Designing a minibinder for a Corynebacterium head-tail adaptor protein

The target is the head-tail adaptor protein from Corynebacterium.

Target sequence: MSAIVLFQPKFILRKVIEGREDPITGEPGSPTITEIAGRGLVQEPLWSSEKEVGSTSVKDERLILFCPTHIPITDIEICAADEFVDDRGRVWQCITDGHERGIPGKKPEYIATRVRRAKGKR

Starting binder sequence: SIYIDAIRAFLKQYYSDEMVEQYYQGLQQLSESNLRRLLKMIEKFEKYLEQRPGLSEKKRREIIEEFLDQLAWMMFEMLEEEANQ

The two are predicted to dock like this:
Amino acid sequence: MSAIVLFQPKFILRKVIEGREDPITGEPGSPTITEIAGRGLVQEPLWSSEKEVGSTSVKDERLILFCPTHIPITDIEICAADEFVDDRGRVWQCITDGHERGIPGKKPEYIATRVRRAKGKR
Amino acid sequence: SIYIDAIRAFLKQYYSDEMVEQYYQGLQQLSESNLRRLLKMIEKFEKYLEQRPGLSEKKRREIIEEFLDQLAWMMFEMLEEEANQ
Repeated sequence: MSAIVLFQPKFILRKVIEGREDPITGEPGSPTITEIAGRGLVQEPLWSSEKEVGSTSVKDERLILFCPTHIPITDIEICAADEFVDDRGRVWQCITDGHERGIPGKKPEYIATRVRRAKGKR
Repeated sequence: SIYIDAIRAFLKQYYSDEMVEQYYQGLQQLSESNLRRLLKMIEKFEKYLEQRPGLSEKKRREIIEEFLDQLAWMMFEMLEEEANQ
């Protein structure tokens, strides 16, 4: 059965914010994760973002289109450290920054980014 | 439906059979009116490309990708709207 569902009515963007340094020990704090609920799509790319040189992760690349539910698109910045969680609990790591898309001259409708499947081991 | 078949034929040019099947699941949920709107979008786009055979390969791919994103997003919005009625 397919591992990917195209339409994601319950799609979660995870933003990782580094923790603050402990002023007493000097150790970095635990990172915080902010989750932004939205909806979106997971599509096959028409072409690889990388050439065939030395990258097996290119074959797991997808396009994500995302629109947050409760905040304006313009209030979100998607960055390469961010992740998406699909409705099956799979994690996709952003490869590129997000780009606002839509009909020229109108409000953006979604943010587009490229992702790859995050490995489950850490 | 002949509209669904035509839309699927278009999508098969760009996507794997597995991805096309996921589109098909969504297409089965749409009203005939919305299916006709999607097909009209596709037909207009195909004509637009036919009129521009001199595009560079890079530009052609960019144009197709943006169209496919817009098509998918419109379909998604249609599905959500019909589910909320």

All structures and binding effects described here are computed, and only experiments could confirm them.

Problem: What does E65L+L68I, in helix 4, do to the starting binder?

Solution: Predicted affinity is much lower, so the start remains the running best. Binder Glu65 and Leu68 both rest against target Leu46, and Glu65 forms a salt bridge with target Arg114. The variant cannot be placed reliably. Losing a polar group may matter, but the two mutations cannot be judged separately.

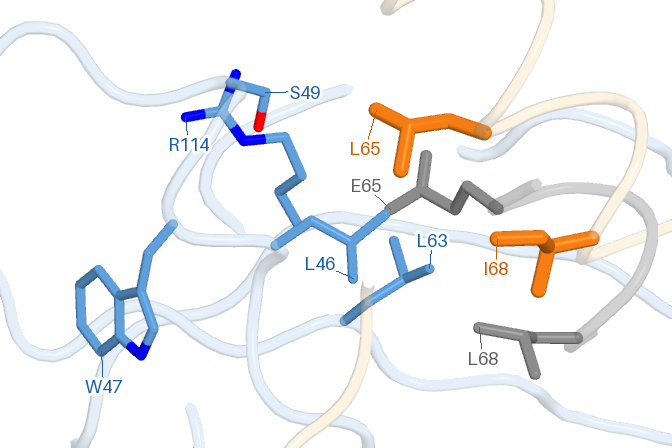
E65L+L68I near target Leu46, Trp47 and Arg114, with old side chains in gray, new ones in orange and target residues in blue. These views use one predicted model apiece and draw its polar contacts as dashes; a bond that most other predictions lack is treated as absent in the text.

Problem: How does E77V, further along helix 4, fare?

Solution: The modelled interaction gets weaker. Binder Glu77 lies near the like charge of target Glu109, while valine finds no lasting partner. Elsewhere, binder Gln22 loses its hydrogen bond to target Ser2. Removing a repulsion would normally help, so the local contacts do not explain this result.

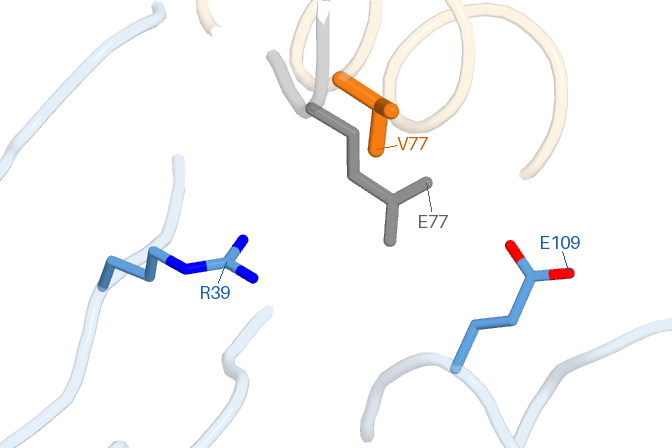
E77V with target Arg39 and Glu109.

Problem: What follows from Q22K in helix 2?

Solution: Predicted affinity is lower. Binder Gln22 hydrogen-bonds to target Ser2 and the backbone of Ile4 and Leu6, whereas lysine only grazes this stretch and the binder shifts. An amide both donates and accepts hydrogen bonds, which probably suits exposed backbone better.

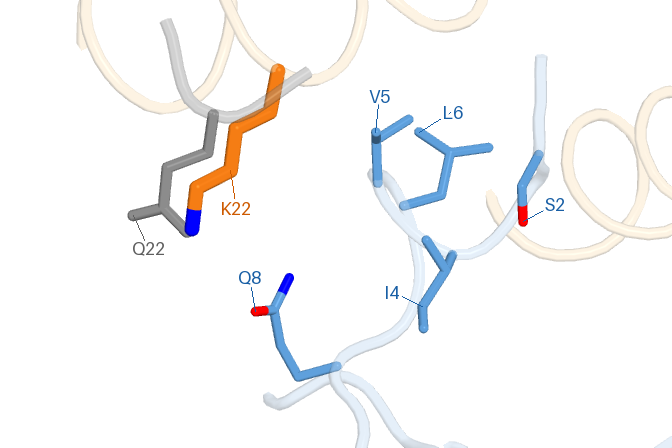
Q22K beside target Ser2, Ile4 and Leu6.

Problem: What is the effect of D69R+Q70E in helix 4?

Solution: The modelled interaction becomes far weaker. Binder Asp69 hydrogen-bonds to target Gln43 and lies against Leu65 and Tyr110, while binder Gln70 hardly reaches the target. No dependable arrangement emerges for the variant. Arginine may be too bulky here, though either mutation could contribute.

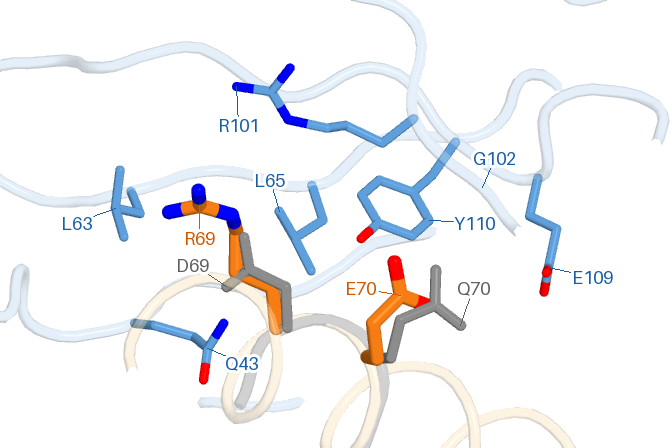
D69R+Q70E laid onto the earlier design's pose, near target Gln43, Leu65 and Tyr110.

Problem: What happens with D69G alone?

Solution: Predicted affinity is much higher, and this variant becomes the running best. Glycine only brushes target Gln43, Leu65 and Tyr110, but the neighboring backbone gains hydrogen bonds, from binder Leu68 to target Gln43 and from binder Gln70 to target Tyr110. Removing the side chain plausibly lets the helix settle closer and avoids burying a charge against nonpolar groups.

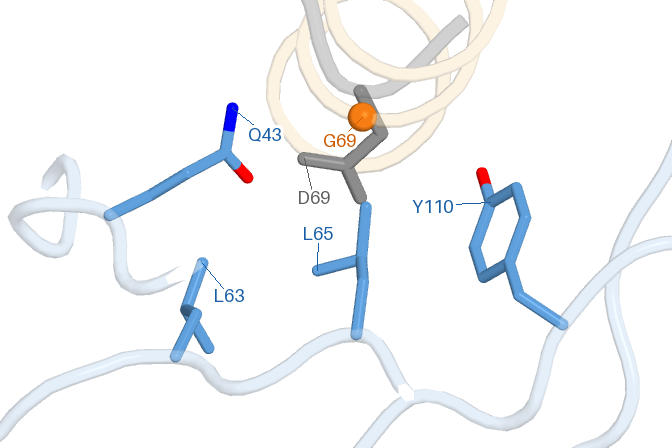
D69G facing target Gln43, Leu65 and Tyr110.

Problem: With Gly69 carried forward, how does the binder respond to E18D+Q22W in helix 2?

Solution: Its predicted affinity is lower. Neither acid at binder position 18 holds a contact. Binder Trp22 leans on target Phe7 and Leu41 in place of glutamine's bonds to the target backbone, and binder Leu68 loses its bond to target Gln43. This fits a preference for glutamine at 22, although E18D may share responsibility.

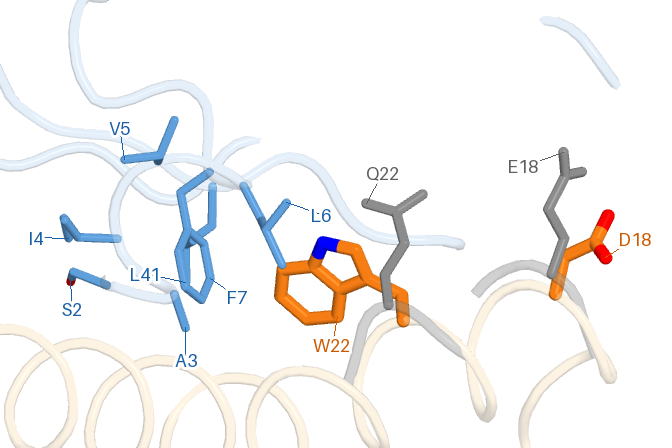
E18D+Q22W with target Ile4, Leu6, Phe7 and Leu41.

Problem: What does shortening a helix 4 acid with E65D do?

Solution: It weakens the modelled interaction. Binder Asp65 still touches target Leu46 and Leu63 and adds a hydrogen bond to the Leu46 backbone, but the salt bridge to target Arg114 disappears. The binder also moves, losing hydrogen bonds at its Gln22 and Leu68. The shorter side chain may draw it out of position.

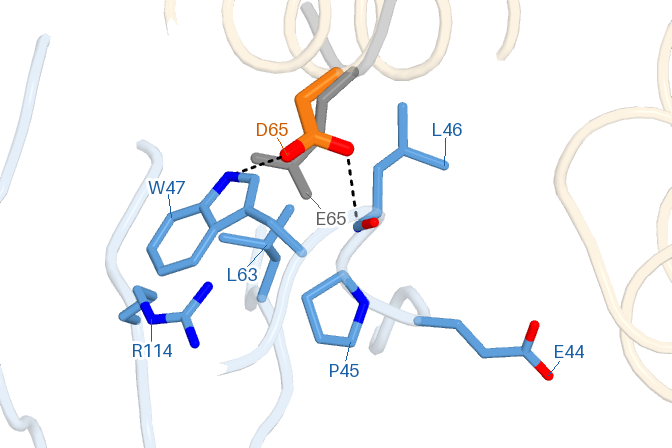
E65D among target Leu46, Leu63 and Arg114.

Problem: How does A72K in helix 4 compare with the running best?

Solution: Predicted affinity is far lower. Binder Ala72 sits lightly by target Leu41 and Gln43. Lysine presses on that leucine, the binder shifts, and its Tyr15 and Ser16 lose contacts with target Glu44. There seems to be little room here for a long, charged side chain.

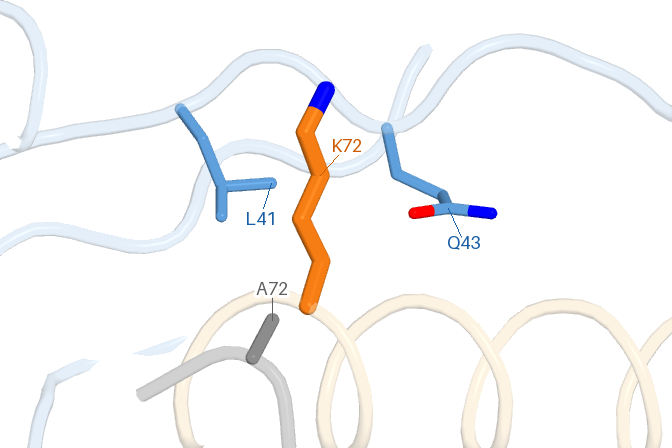
A72K next to target Leu41 and Gln43.

Problem: What comes of F76I, one helical turn further on?

Solution: A weaker modelled interaction results. Binder Phe76 spans target Phe7, Arg39, Gly40 and Leu41, of which isoleucine keeps only Phe7 and Leu41. The broad ring probably covers this surface better than a compact, branched side chain.

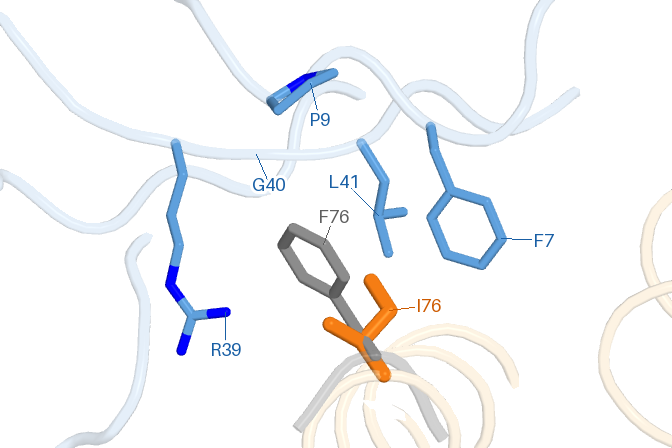
F76I with target Phe7, Arg39, Gly40 and Leu41.

Problem: What if E65Q replaces the helix 4 acid with an amide?

Solution: Predicted affinity is about the same, and the running best keeps Glu65. Glutamine gives up the salt bridge to target Arg114, but stays against target Leu46 and Leu63, reaches Trp47 and hydrogen-bonds to the Leu46 backbone. Set beside E65D, this suggests that length and polarity matter more than charge.

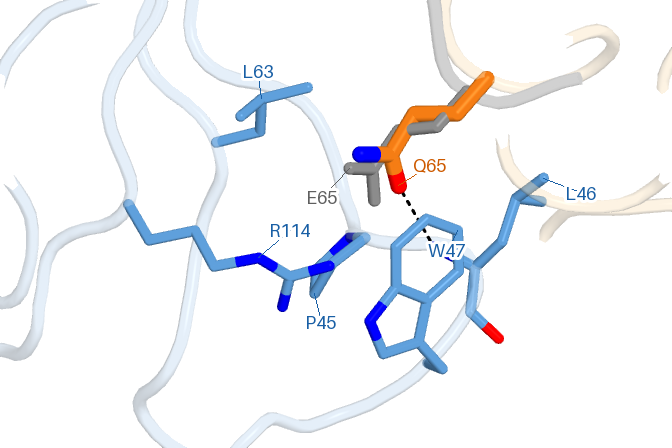
E65Q near target Leu46, Trp47, Leu63 and Arg114.

Problem: Where does E18R+G69D, in helices 2 and 4, lead?

Solution: The modelled interaction gets much weaker. Binder positions 18 and 69 go from little or no contact to salt bridges, Arg18 with target Asp87 and Asp69 with target Arg114. However, Arg18 also approaches the positive target Arg88, and the displaced binder loses the bonds from its Ser16 to target Glu44. Undoing D69G is a likely cause, though this pair does not isolate it.

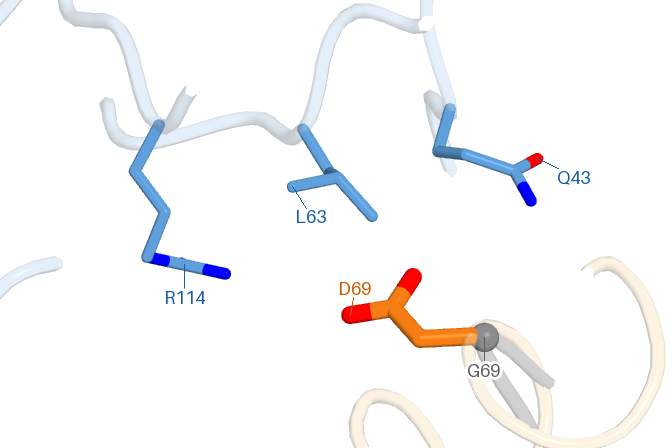
G69D with the old binder laid onto the new pose, near target Gln43, Leu63 and Arg114.

Problem: How does an aromatic ring in helix 4, E65F, fare?

Solution: Predicted affinity falls sharply, and the model finds no trustworthy placement. Phenylalanine can offer neither glutamate's salt bridge to target Arg114 nor glutamine's side-chain hydrogen bond. Despite the nearby target Leu46 and Leu63, the site appears to need a polar tip.

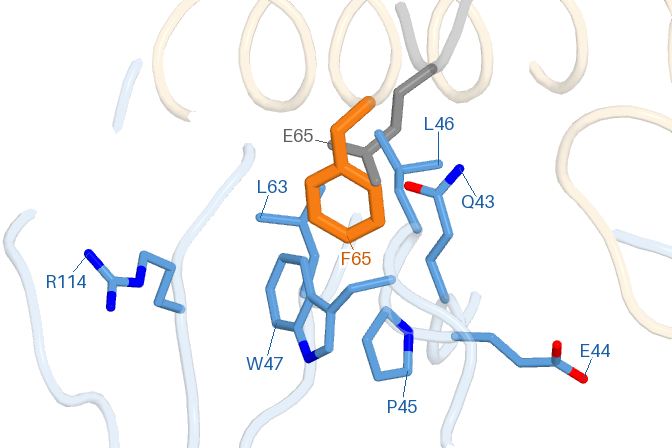
E65F beside target Leu46, Trp47, Leu63 and Arg114.

Problem: What does M74S in helix 4 do?

Solution: The modelled interaction is essentially unchanged, and the mutation is not kept. Binder Met74 merely skims target Ile103, and serine has no consistent contact, so this position probably contributes little.

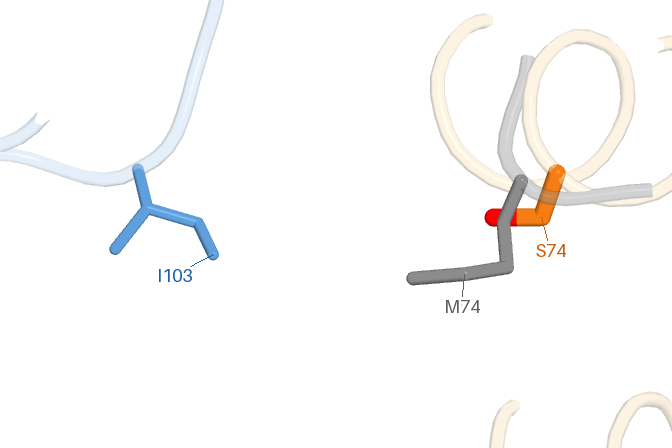
M74S with target Ile103.

Problem: What is the result of K58R+Q70D, both in helix 4?

Solution: Predicted affinity is higher, making this the running best. Binder Arg58 lies against target Trp47, where lysine has no stable contact. Binder Asp70 gives up glutamine's bond to the backbone of target Gly102, but keeps its own backbone bond to target Tyr110 and adds one through its side chain. The binder shifts, gaining contacts with target Leu6, Phe7 and Leu46 while losing hydrogen bonds at its own Gln22 and Leu68. Arginine's flat end suits an aromatic ring and aspartate suits a tyrosine hydroxyl, so either mutation or both may help.

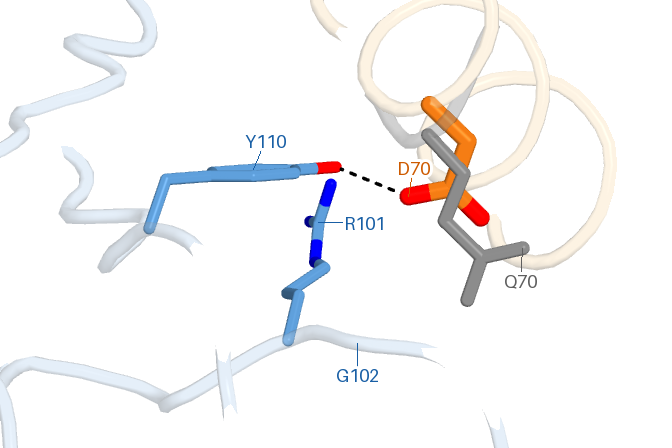
Q70D near target Arg101, Gly102 and Tyr110.

Problem: Starting from that design, what does M19E+F76M, in helices 2 and 4, do?

Solution: The modelled interaction is far weaker. In the running best, binder Met19 rests on target Gln43 and Glu44, and binder Phe76 on target Phe7 and Arg39. The variant's position is too uncertain to assign contacts. An acid beside target Glu44 and the loss of the ring are both plausible costs.

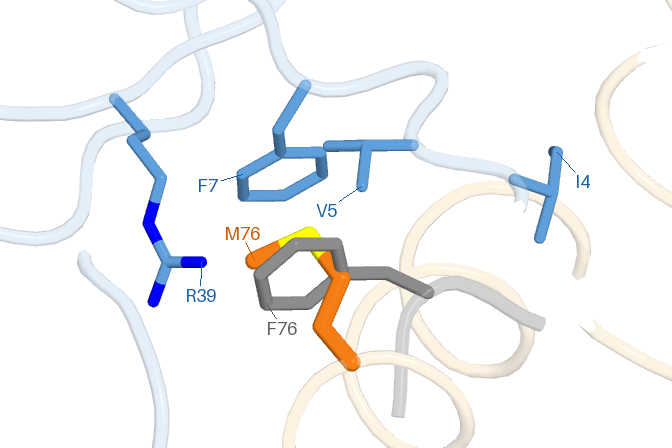
F76M with target Phe7 and Arg39.

Problem: How does the charge reversal E80R, late in helix 4, turn out?

Solution: Predicted affinity hardly moves, and the running best stands. Binder Glu80 forms a salt bridge with target Arg39 in the starting design, but by now only just reaches it. Arginine makes no persistent contact, and apparently there is little to lose.

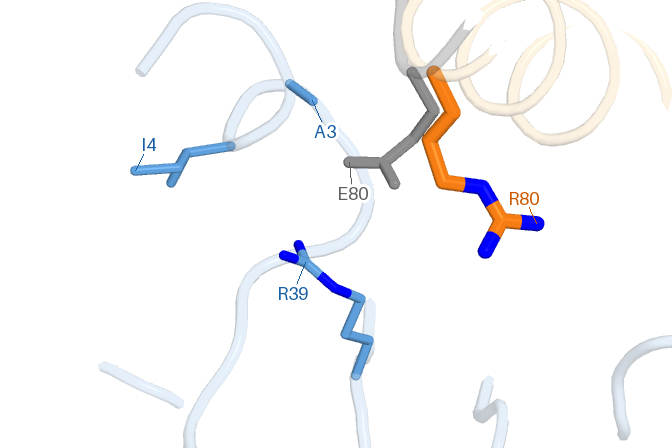
E80R with target Ala3, Ile4 and Arg39.

The best design overall carries K58R+D69G+Q70D. Its interface is modelled with confidence, and its predicted affinity is much higher than that of the start.

Final binder sequence: SIYIDAIRAFLKQYYSDEMVEQYYQGLQQLSESNLRRLLKMIEKFEKYLEQRPGLSERKRREIIEEFLGDLAWMMFEMLEEEANQ

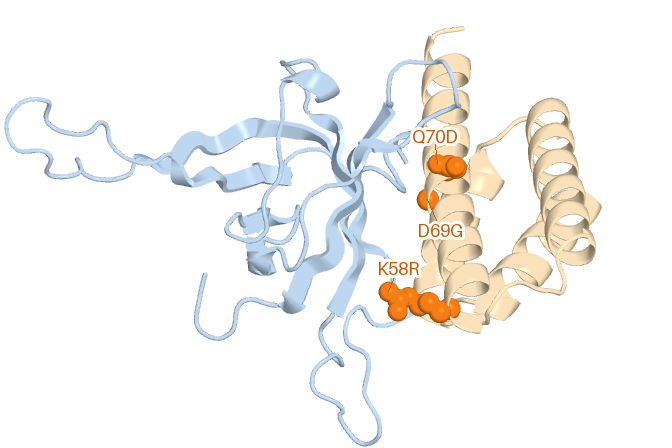
The final complex, with the target in pale blue, the binder in pale orange and the changes K58R+D69G+Q70D as orange spheres.

The predictions favor a binder whose helix 4 lies close against the target, with small residues at binder positions 69 and 72. Binder position 65 does best with a long polar side chain, glutamate or glutamine, beside target Leu46 and Leu63. Position 76 favors phenylalanine over target Phe7 and Arg39. Binder Arg58 and Asp70 are favored as a pair, meeting target Trp47 and Tyr110.

Binder Tyr14, Tyr15, Ser16, Met19 and Tyr23 hold the target stretch from Gln43 to Leu46, and binder Trp73 covers target Phe7, Cys67 and Tyr110, although none is tested alone. The predictions also favor keeping binder Gln22 and Glu77, for reasons the final contacts leave unclear, while positions 74 and 80 tolerate the mutations tried. They argue against nonpolar or shortened side chains at binder position 65, bulk or charge at 69 and 72, and new salt bridges that come at the expense of the existing fit.